Side-chain swaps in a minibinder against a Streptomyces flavin reductase family protein

The target was a flavin reductase family protein from Streptomyces, possibly a single domain of it, with the sequence: MSGPTALHAPAAQAVTQEAFKSAFAQLPTGVTVVTTSTPSGQDSRGMTASAVCSLSLDPLMALVCLSNHSRTLAGIQANGAFALNLLRHDQAAIAQRFADARISQDDRFARTRHHQADALPVLSDALAWLTCQVADMHPGGDHTIVTAAVRSIGSGNSPTGGRPLVWHSRAFTTLT

The site spanned helices, strands and loops of the target. It was approached by a 74-residue minibinder with the starting sequence: MSEELQDILFDFFDSFDNFSGQLGYLPLVEYFVEKMADKGDAELRELFIELISEFSPESRENALREFDEYMANR

Modelled complex:
Amino acid sequence: MSGPTALHAPAAQAVTQEAFKSAFAQLPTGVTVVTTSTPSGQDSRGMTASAVCSLSLDPLMALVCLSNHSRTLAGIQANGAFALNLLRHDQAAIAQRFADARISQDDRFARTRHHQADALPVLSDALAWLTCQVADMHPGGDHTIVTAAVRSIGSGNSPTGGRPLVWHSRAFTTLT
Amino acid sequence: MSEELQDILFDFFDSFDNFSGQLGYLPLVEYFVEKMADKGDAELRELFIELISEFSPESRENALREFDEYMANR
């Protein structure tokens, strides 16, 4: 903060991890499960993620940010492809399942209806799913930004029905 | 770091990611202490320091503070 605007505003907070977390807790985000498989197709991997956005209309692209310590990221690197599974408001249990380090990848998928699209596991009951071909990977601190071309899009139920699952204030919620 | 600690770290970060950092390091601390439940407090602290050794200095300081607070209150 500097110059004349500082004269009329409270002092800015120090830039700390606590201030950062507090600021981003105020930003509602959609909840997804990112899925992939190994190149052999024998191992499915998935994790809950909210650092996702549409990126481009020409060409059609999306992105996701994943921790550098993620085995799902390593799977995406090895396969060159992944799916984004946009969750519906009534799917917090699926979000929690793929967010629980105590639940193995095999158990995550065994408990969740899924099928193959473009040789990727997609969650059959998701609000929408998108299969993606990796275009590039960019370092982003302790994360990797994965940009990708969208190959296929589908849905589990009515594509016009259902409200999204939302992450806001450190909790799962929905739009009203 | 040992294979056990690497697995703890990588299994944790293969879960709810990125903006789960809105919760700070407490979820990592809880998961670690659960996985290492048979260790005494001094050993747990040394192992946790090893677990986070590749984090940035600020992240190590913050994570260790949250670990110490958790252990004091459990």

The binder's first helix lay against target His69 and Arg71, the following loop ran past target Thr48, Ala99 and Trp167, and later helices reached target Arg102 and Gln17. All structures and binding changes were computed, and none was measured. Each candidate was made from the best design so far, called the parent sequence, and compared with it.

The first candidate combined Phe10Ile and Tyr31Phe. Binder Phe10 had rested against target His69 and Arg71, and binder Tyr31 against target Ala101 and Arg102. The predicted verdict on the pair was reduced binding, and it was dropped. Phe31 kept both partners, but Ile10 touched only Arg71, and binder Leu9 also left His69. Poorer coverage of that target histidine may have been the cost, although neither swap was tested alone.

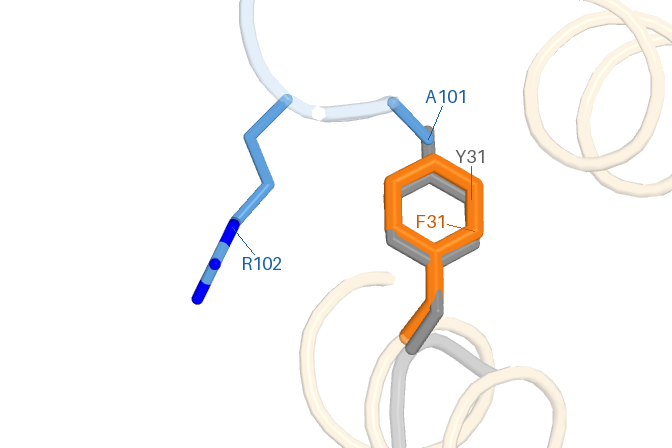
Tyr31Phe is shown with the old side chain in gray, the new one in orange, and target Ala101 and Arg102 in blue. Throughout, dashed lines are the polar contacts of just the one model drawn; the discussion ignores those that don't recur across predictions.

Phe13Val changed a first-helix residue that had lain against target Ser67 and His69. After this swap, the binder was predicted to hold the target far more loosely than the parent sequence did. The candidate could not be placed reliably on the target. A short, branched valine probably could not fill the space that the ring had occupied.

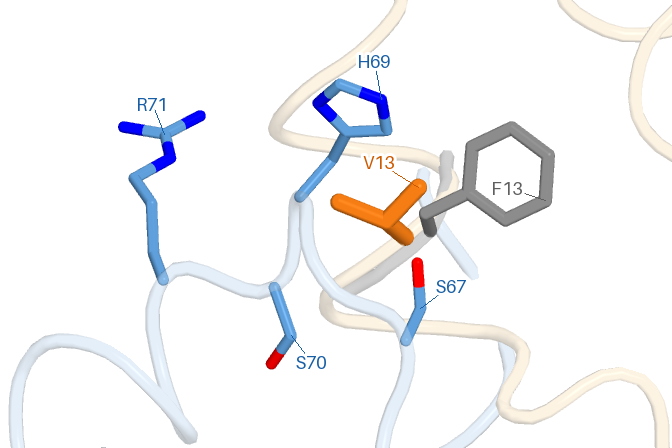
Phe13Val is shown beside target Ser67, His69, Ser70 and Arg71.

Asp11His came with Phe16Leu. Binder Asp11 had formed a salt bridge with target Arg71, while Phe16, in the binder's loop, had contacted target Thr48, Ala99 and Trp167. The pair was expected to weaken binding and was set aside. No dependable bound arrangement emerged, so the loss of the charge, the ring or both could have been responsible.

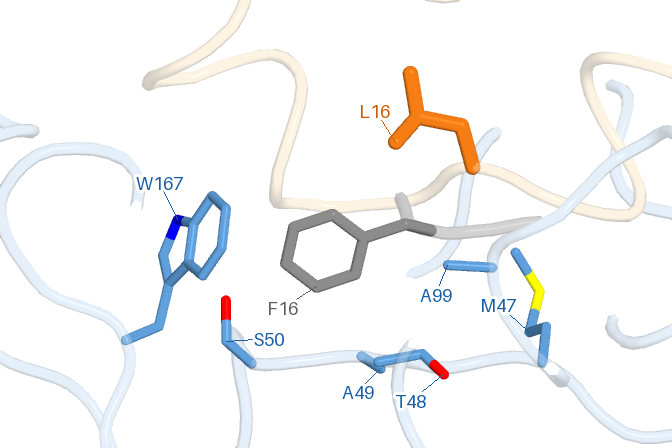
Phe16Leu is shown among target residues including Thr48, Ala99 and Trp167.

Phe10His replaced the binder ring next to target His69 and Arg71. The computed verdict was essentially unchanged binding, and the parent sequence stayed. His10 kept both contacts and added a hydrogen bond to the His69 backbone. A flat, polar ring apparently stood in for phenylalanine, with no clear benefit here from the extra bond.

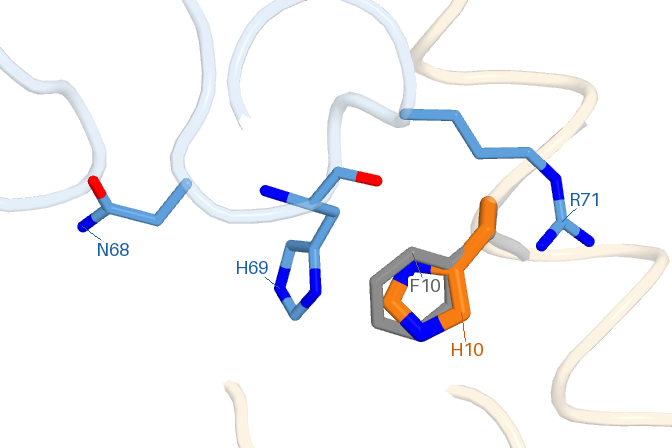
Phe10His is shown with target Asn68, His69 and Arg71.

Ser20Thr and Gly21Leu altered adjacent loop positions. Binder Ser20 had no consistent partner, and Gly21 only grazed target Lys21. With these swaps, the binder was predicted to grip more tightly, and the candidate became the parent sequence. Thr20 lightly touched target Lys21, and Leu21 brushed target Phe20, Lys21 and His143. Binder Phe16, Asn18 and Phe19 gained contacts with target Phe172, Trp167 and Ala99, respectively, although two loop hydrogen bonds to the target were lost. Because the new side chains touched so little, the pair may have acted by reshaping or stiffening the loop.

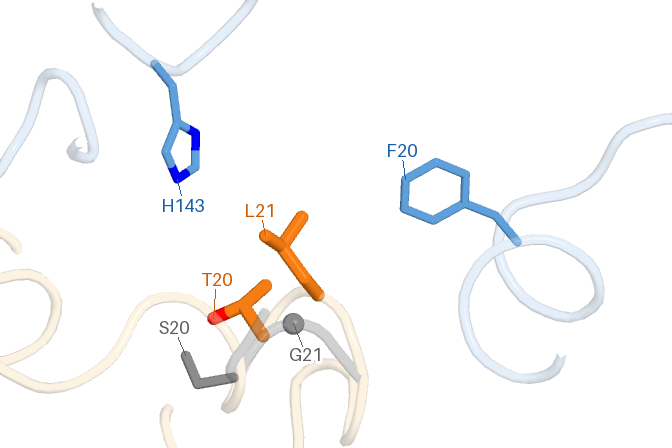
Gly21Leu and Ser20Thr are shown near target Phe20 and His143.

Asp11Ile was paired with Phe16Arg. Binder Asp11 had bridged to target Arg71, and binder Phe16 now sat among target Thr48, Ala49, Ser50, Ala99, Trp167 and Phe172. The swaps were expected to weaken binding greatly. Ile11 touched target Ala101 in place of the salt bridge. Of the ring's partners, Arg16 kept only Ala99, and it came close to target Arg102. Lost packing, lost charge pairing and repulsion between the arginines were all plausible causes.

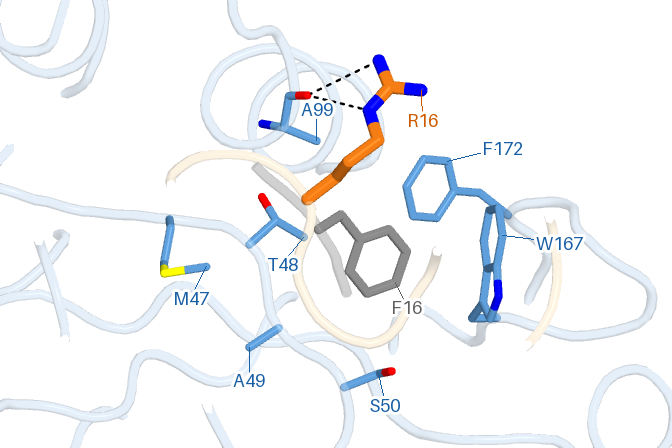
Phe16Arg is shown among target residues including Thr48, Ala99, Trp167 and Phe172.

The next candidate carried Asn18Trp and Glu34Tyr. Binder Asn18 had touched target Trp167, and Glu34, on the binder's second helix, had formed a salt bridge with target Arg102. The modelled verdict was reduced binding. Trp18 lay against target Phe20 instead, Tyr34 met Arg102 without the charge pairing, and binder Phe16 lost target Ala49, Ser50 and Phe172. The bulky tryptophan may have displaced the loop, though its effect could not be separated from that of Tyr34.

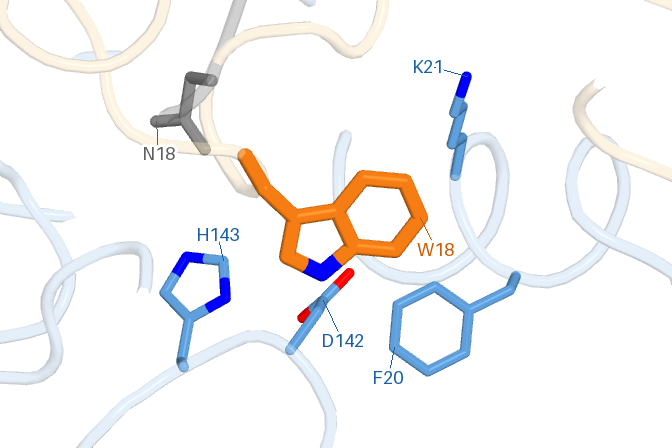
Asn18Trp is shown near target Phe20, Lys21, Asp142 and His143, with the old binder laid onto the new pose.

Gln22Leu changed a binder loop residue whose side chain had hydrogen-bonded to target Trp167 and the backbone of target Phe24, and whose backbone had bonded to target Arg170. Afterwards, the binder's predicted hold was much looser than that of the parent sequence. Its position on the target was uncertain. Leucine cannot form side-chain hydrogen bonds, which suggested that this spot needed a polar tip.

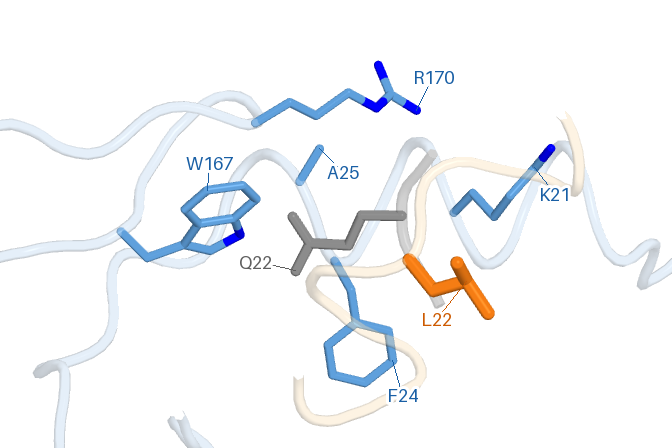
Gln22Leu is shown laid onto the earlier design's pose, near target Phe24, Ala25, Trp167 and Arg170.

Ser15Ile was tried with Asn62Gln. Binder Ser15 had touched target Ala99 and shared a backbone hydrogen bond with target Thr48, while Asn62, on the binder's fourth helix, had bonded to target Gln17. The pair was expected to weaken binding. Ile15 contacted target Ala99 and Ala101 but lacked the backbone bond, Gln62 only skimmed target Gln17 and Glu18, and binder Glu58 left Gln17. Either missing hydrogen bond could have mattered.

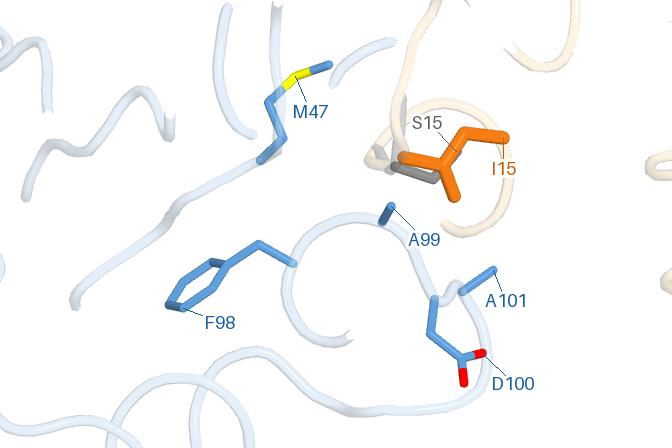
Ser15Ile is shown with target Met47, Phe98, Ala99, Asp100 and Ala101.

Phe10Gln and Gln22Tyr replaced the binder ring beside target His69 and Arg71 and the binder glutamine bonded to target Phe24, Trp167 and Arg170. The predicted verdict was reduced binding. Gln10 hydrogen-bonded to Arg71, but Tyr22 made only glancing contact with target Lys21 and Arg170, and binder Phe16, Asn18 and Phe19 each lost packing. Tyrosine was perhaps too large for the glutamine's niche, although this candidate did not isolate it.

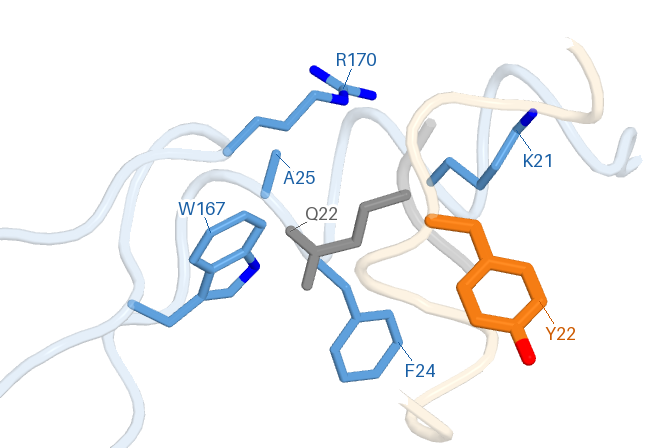
Gln22Tyr is shown with target Lys21, Phe24, Ala25, Trp167 and Arg170.

Gln22Glu exchanged the binder amide facing target Phe24 and Trp167 for a carboxylate. After the swap, the binder was modelled to hold on about as tightly as the parent sequence, which was retained. Glu22 kept the bonds to target Trp167 and Arg170 and touched target Ala25, but lost the bond to the Phe24 backbone. A polar side chain of the same length evidently sufficed.

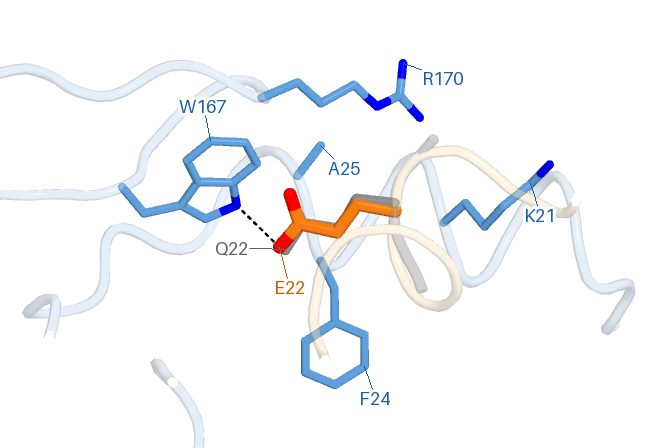
Gln22Glu is shown beside target Phe24, Ala25, Trp167 and Arg170.

Gln22Asp was combined with Glu58Ser, shortening both the binder side chain bonded to target Phe24 and Trp167 and one that had leaned on target Gln17. These swaps were expected to weaken binding. Asp22 still bonded to target Trp167 and Arg170, and also to the backbone of target Ala25, while Ser58 had no lasting contact. Binder Ser15 lost its bond to target Thr48, and binder Phe16 lost target Ala49 and Ser50, though new salt bridges formed elsewhere. Reaching Trp167 with a shorter side chain may have pulled the loop out of place, but Ser58 could also have contributed.

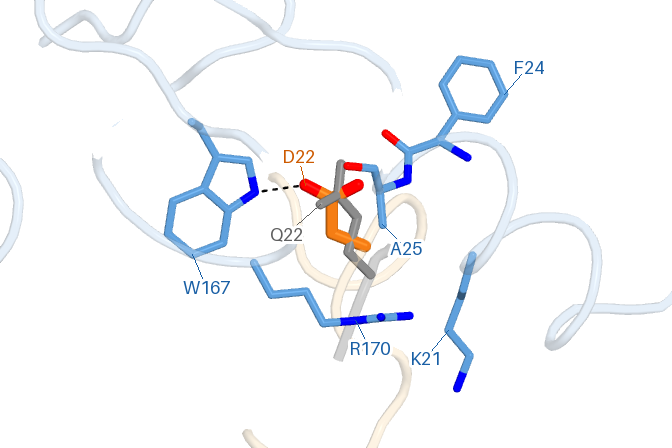
Gln22Asp is shown near target Phe24, Ala25, Trp167 and Arg170.

Phe10His was then made in the parent carrying Thr20 and Leu21, where binder Phe10 still lay against target His69 and Arg71. The computed verdict was improved binding, and the swap was carried forward. His10 again kept both contacts and bonded to the His69 backbone, and binder Gln22 gained packing against target Phe24. The same histidine contacts had brought no clear gain earlier, so they did not by themselves explain the result. The benefit may have depended on the altered loop.

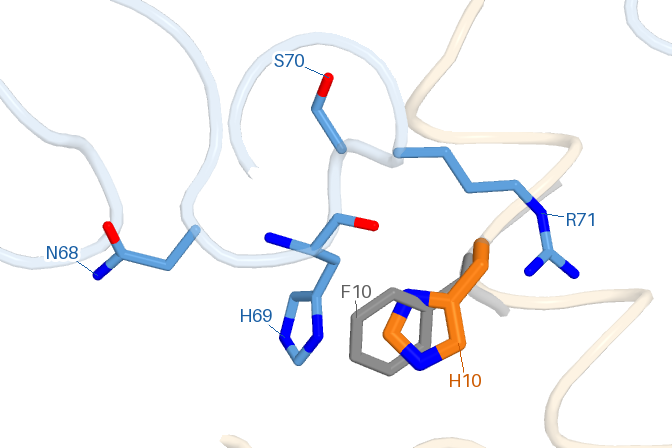
Phe10His is shown beside target Asn68, His69, Ser70 and Arg71.

Asp7Glu came with Asp17Leu. In this parent, binder Asp7 had formed a salt bridge with target Arg71, and binder Asp17 had hydrogen-bonded to target His143 and the backbone of target Ser67. With both swaps, the predicted grip was far looser, and no trustworthy complex was obtained. Removing the polar group at position 17 was chemically the more drastic change, but an effect of the longer acid at position 7 could not be excluded.

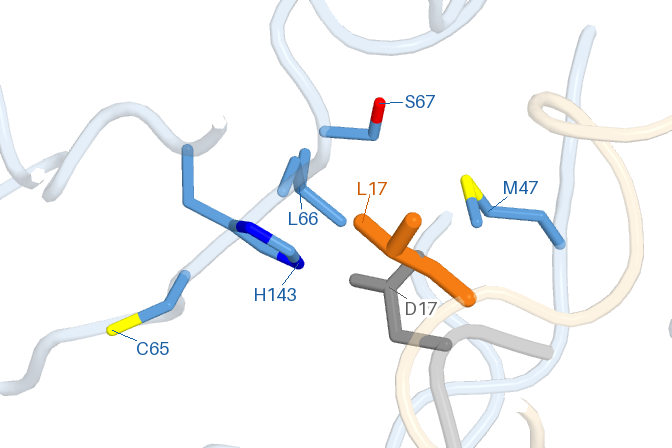
Asp17Leu is shown with target Met47, Cys65, Leu66, Ser67 and His143.

Phe16Tyr and Gln22His changed two binder residues that had both met target Trp167, the first within the patch around target Thr48, Ala99 and Phe172, the second through a hydrogen bond. The pair was expected to weaken binding sharply. Tyr16 retained only Ala99. His22 stayed against target Phe24 and Ala25 but lost the side-chain hydrogen bonds. The patch may have had no room for a hydroxyl, or histidine may have lacked glutamine's bonding geometry, or both.

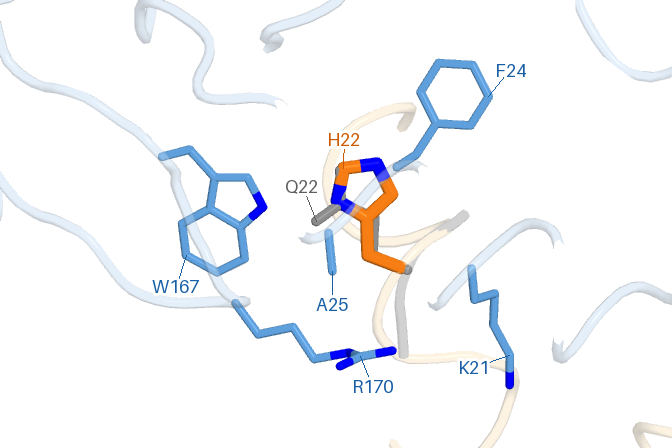
Gln22His is shown among target Lys21, Phe24, Ala25, Trp167 and Arg170.

His10Gln replaced the binder ring that had bonded to the backbone of target His69 and touched target Arg71. The modelled verdict was roughly unchanged binding, so His10 stayed. Gln10 left His69 but lay against Arg71 and hydrogen-bonded to it. One polar contact seemingly made up for the other.

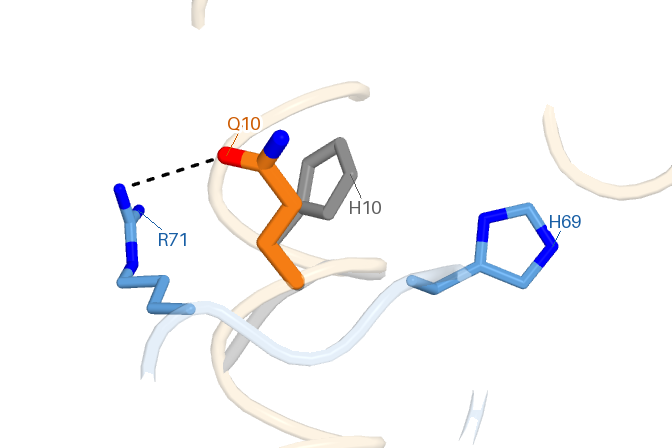
His10Gln is shown with target His69 and Arg71.

Asn18Gln was paired with Glu34Trp. Binder Asn18 had contacted target Trp167, and binder Glu34 had formed its salt bridge with target Arg102. After these swaps, the binder was predicted to hold on more tightly, and the candidate became the parent sequence. Gln18 reached target Ser50 as well as Trp167, and Trp34 lay against Arg102. Binder Asp17 gained hydrogen bonds to the backbones of target Thr48 and Ser50 and contact with target Ala49. The longer amide may have seated the loop better, and an indole can pair favorably with arginine, but neither swap could be credited alone.

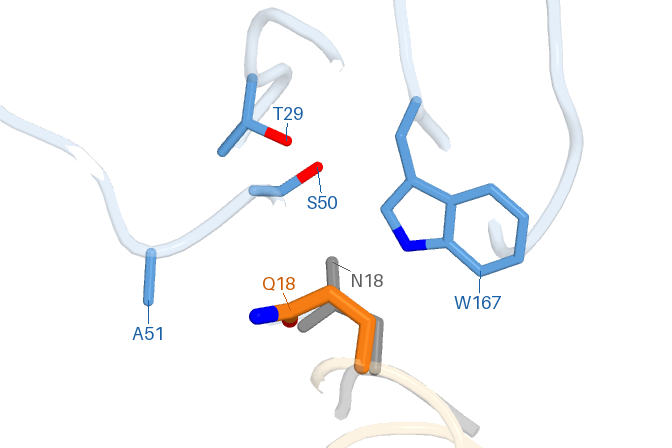
Asn18Gln is shown near target Thr29, Ser50, Ala51 and Trp167.

Leu23Lys was tried with Tyr25Leu. Binder Leu23 had rested on target Arg170, and binder Tyr25 had only grazed target Gln17. The pair was expected to weaken binding and was not kept. Lys23 still touched Arg170, Leu25 had no regular partner, and binder Asp17 lost its backbone bond to target Thr48. A positive charge beside arginine may have been unfavorable, or the tyrosine may have helped support the loop.

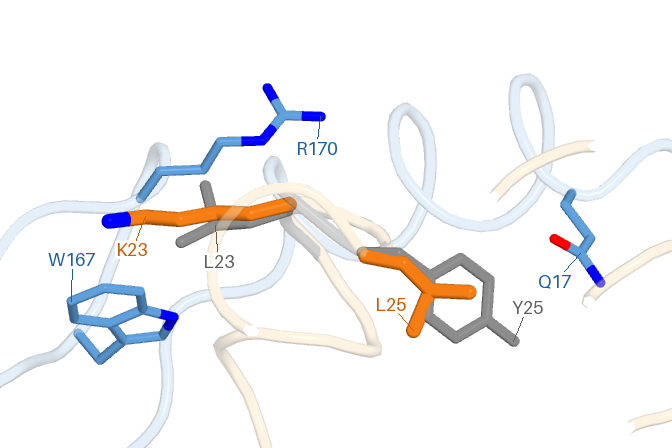
Leu23Lys and Tyr25Leu are shown with target Gln17, Trp167 and Arg170.

The best design overall carried Phe10His, Asn18Gln, Ser20Thr, Gly21Leu and Glu34Trp. It was predicted to bind far better than the starting design, and its interface was modelled with confidence. Its sequence was: MSEELQDILHDFFDSFDQFTLQLGYLPLVEYFVWKMADKGDAELRELFIELISEFSPESRENALREFDEYMANR

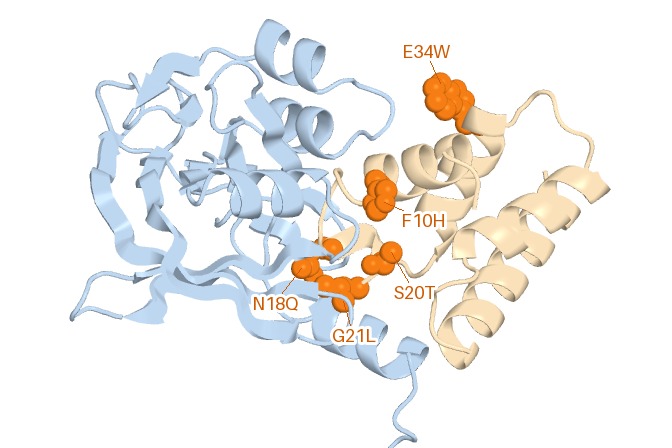
The whole final complex is shown with the target in pale blue, the binder in pale orange and the side chains that differ from the start as orange spheres.

Taken together, the predictions favored a closely fitted binder loop, flanked by a first helix covering target His69 and Arg71. On that helix they favored phenylalanine over valine at position 13, and histidine or glutamine at position 10. Binder Asp7 and Asp11 paired with target Arg71, though both were changed only alongside other swaps. Binder Asp14, never varied, hydrogen-bonded to target Ser70, Thr72 and Gln105.

In the loop, the favored binder had Phe16 against target Ala99, Trp167 and Phe172, Asp17 bonding to the target backbone, and glutamine or glutamate at position 22 reaching target Trp167. Binder Thr20 with Leu21, and Gln18 with Trp34, were supported only as pairs. The predictions argued most directly against valine at binder position 13 and leucine at 22. With the lesser certainty of paired swaps, they also disfavored replacing Phe16, making 15 or 17 hydrophobic, placing tryptophan at 18, using a shorter or aromatic side chain at 22, and setting positive charges beside target Arg102 or Arg170.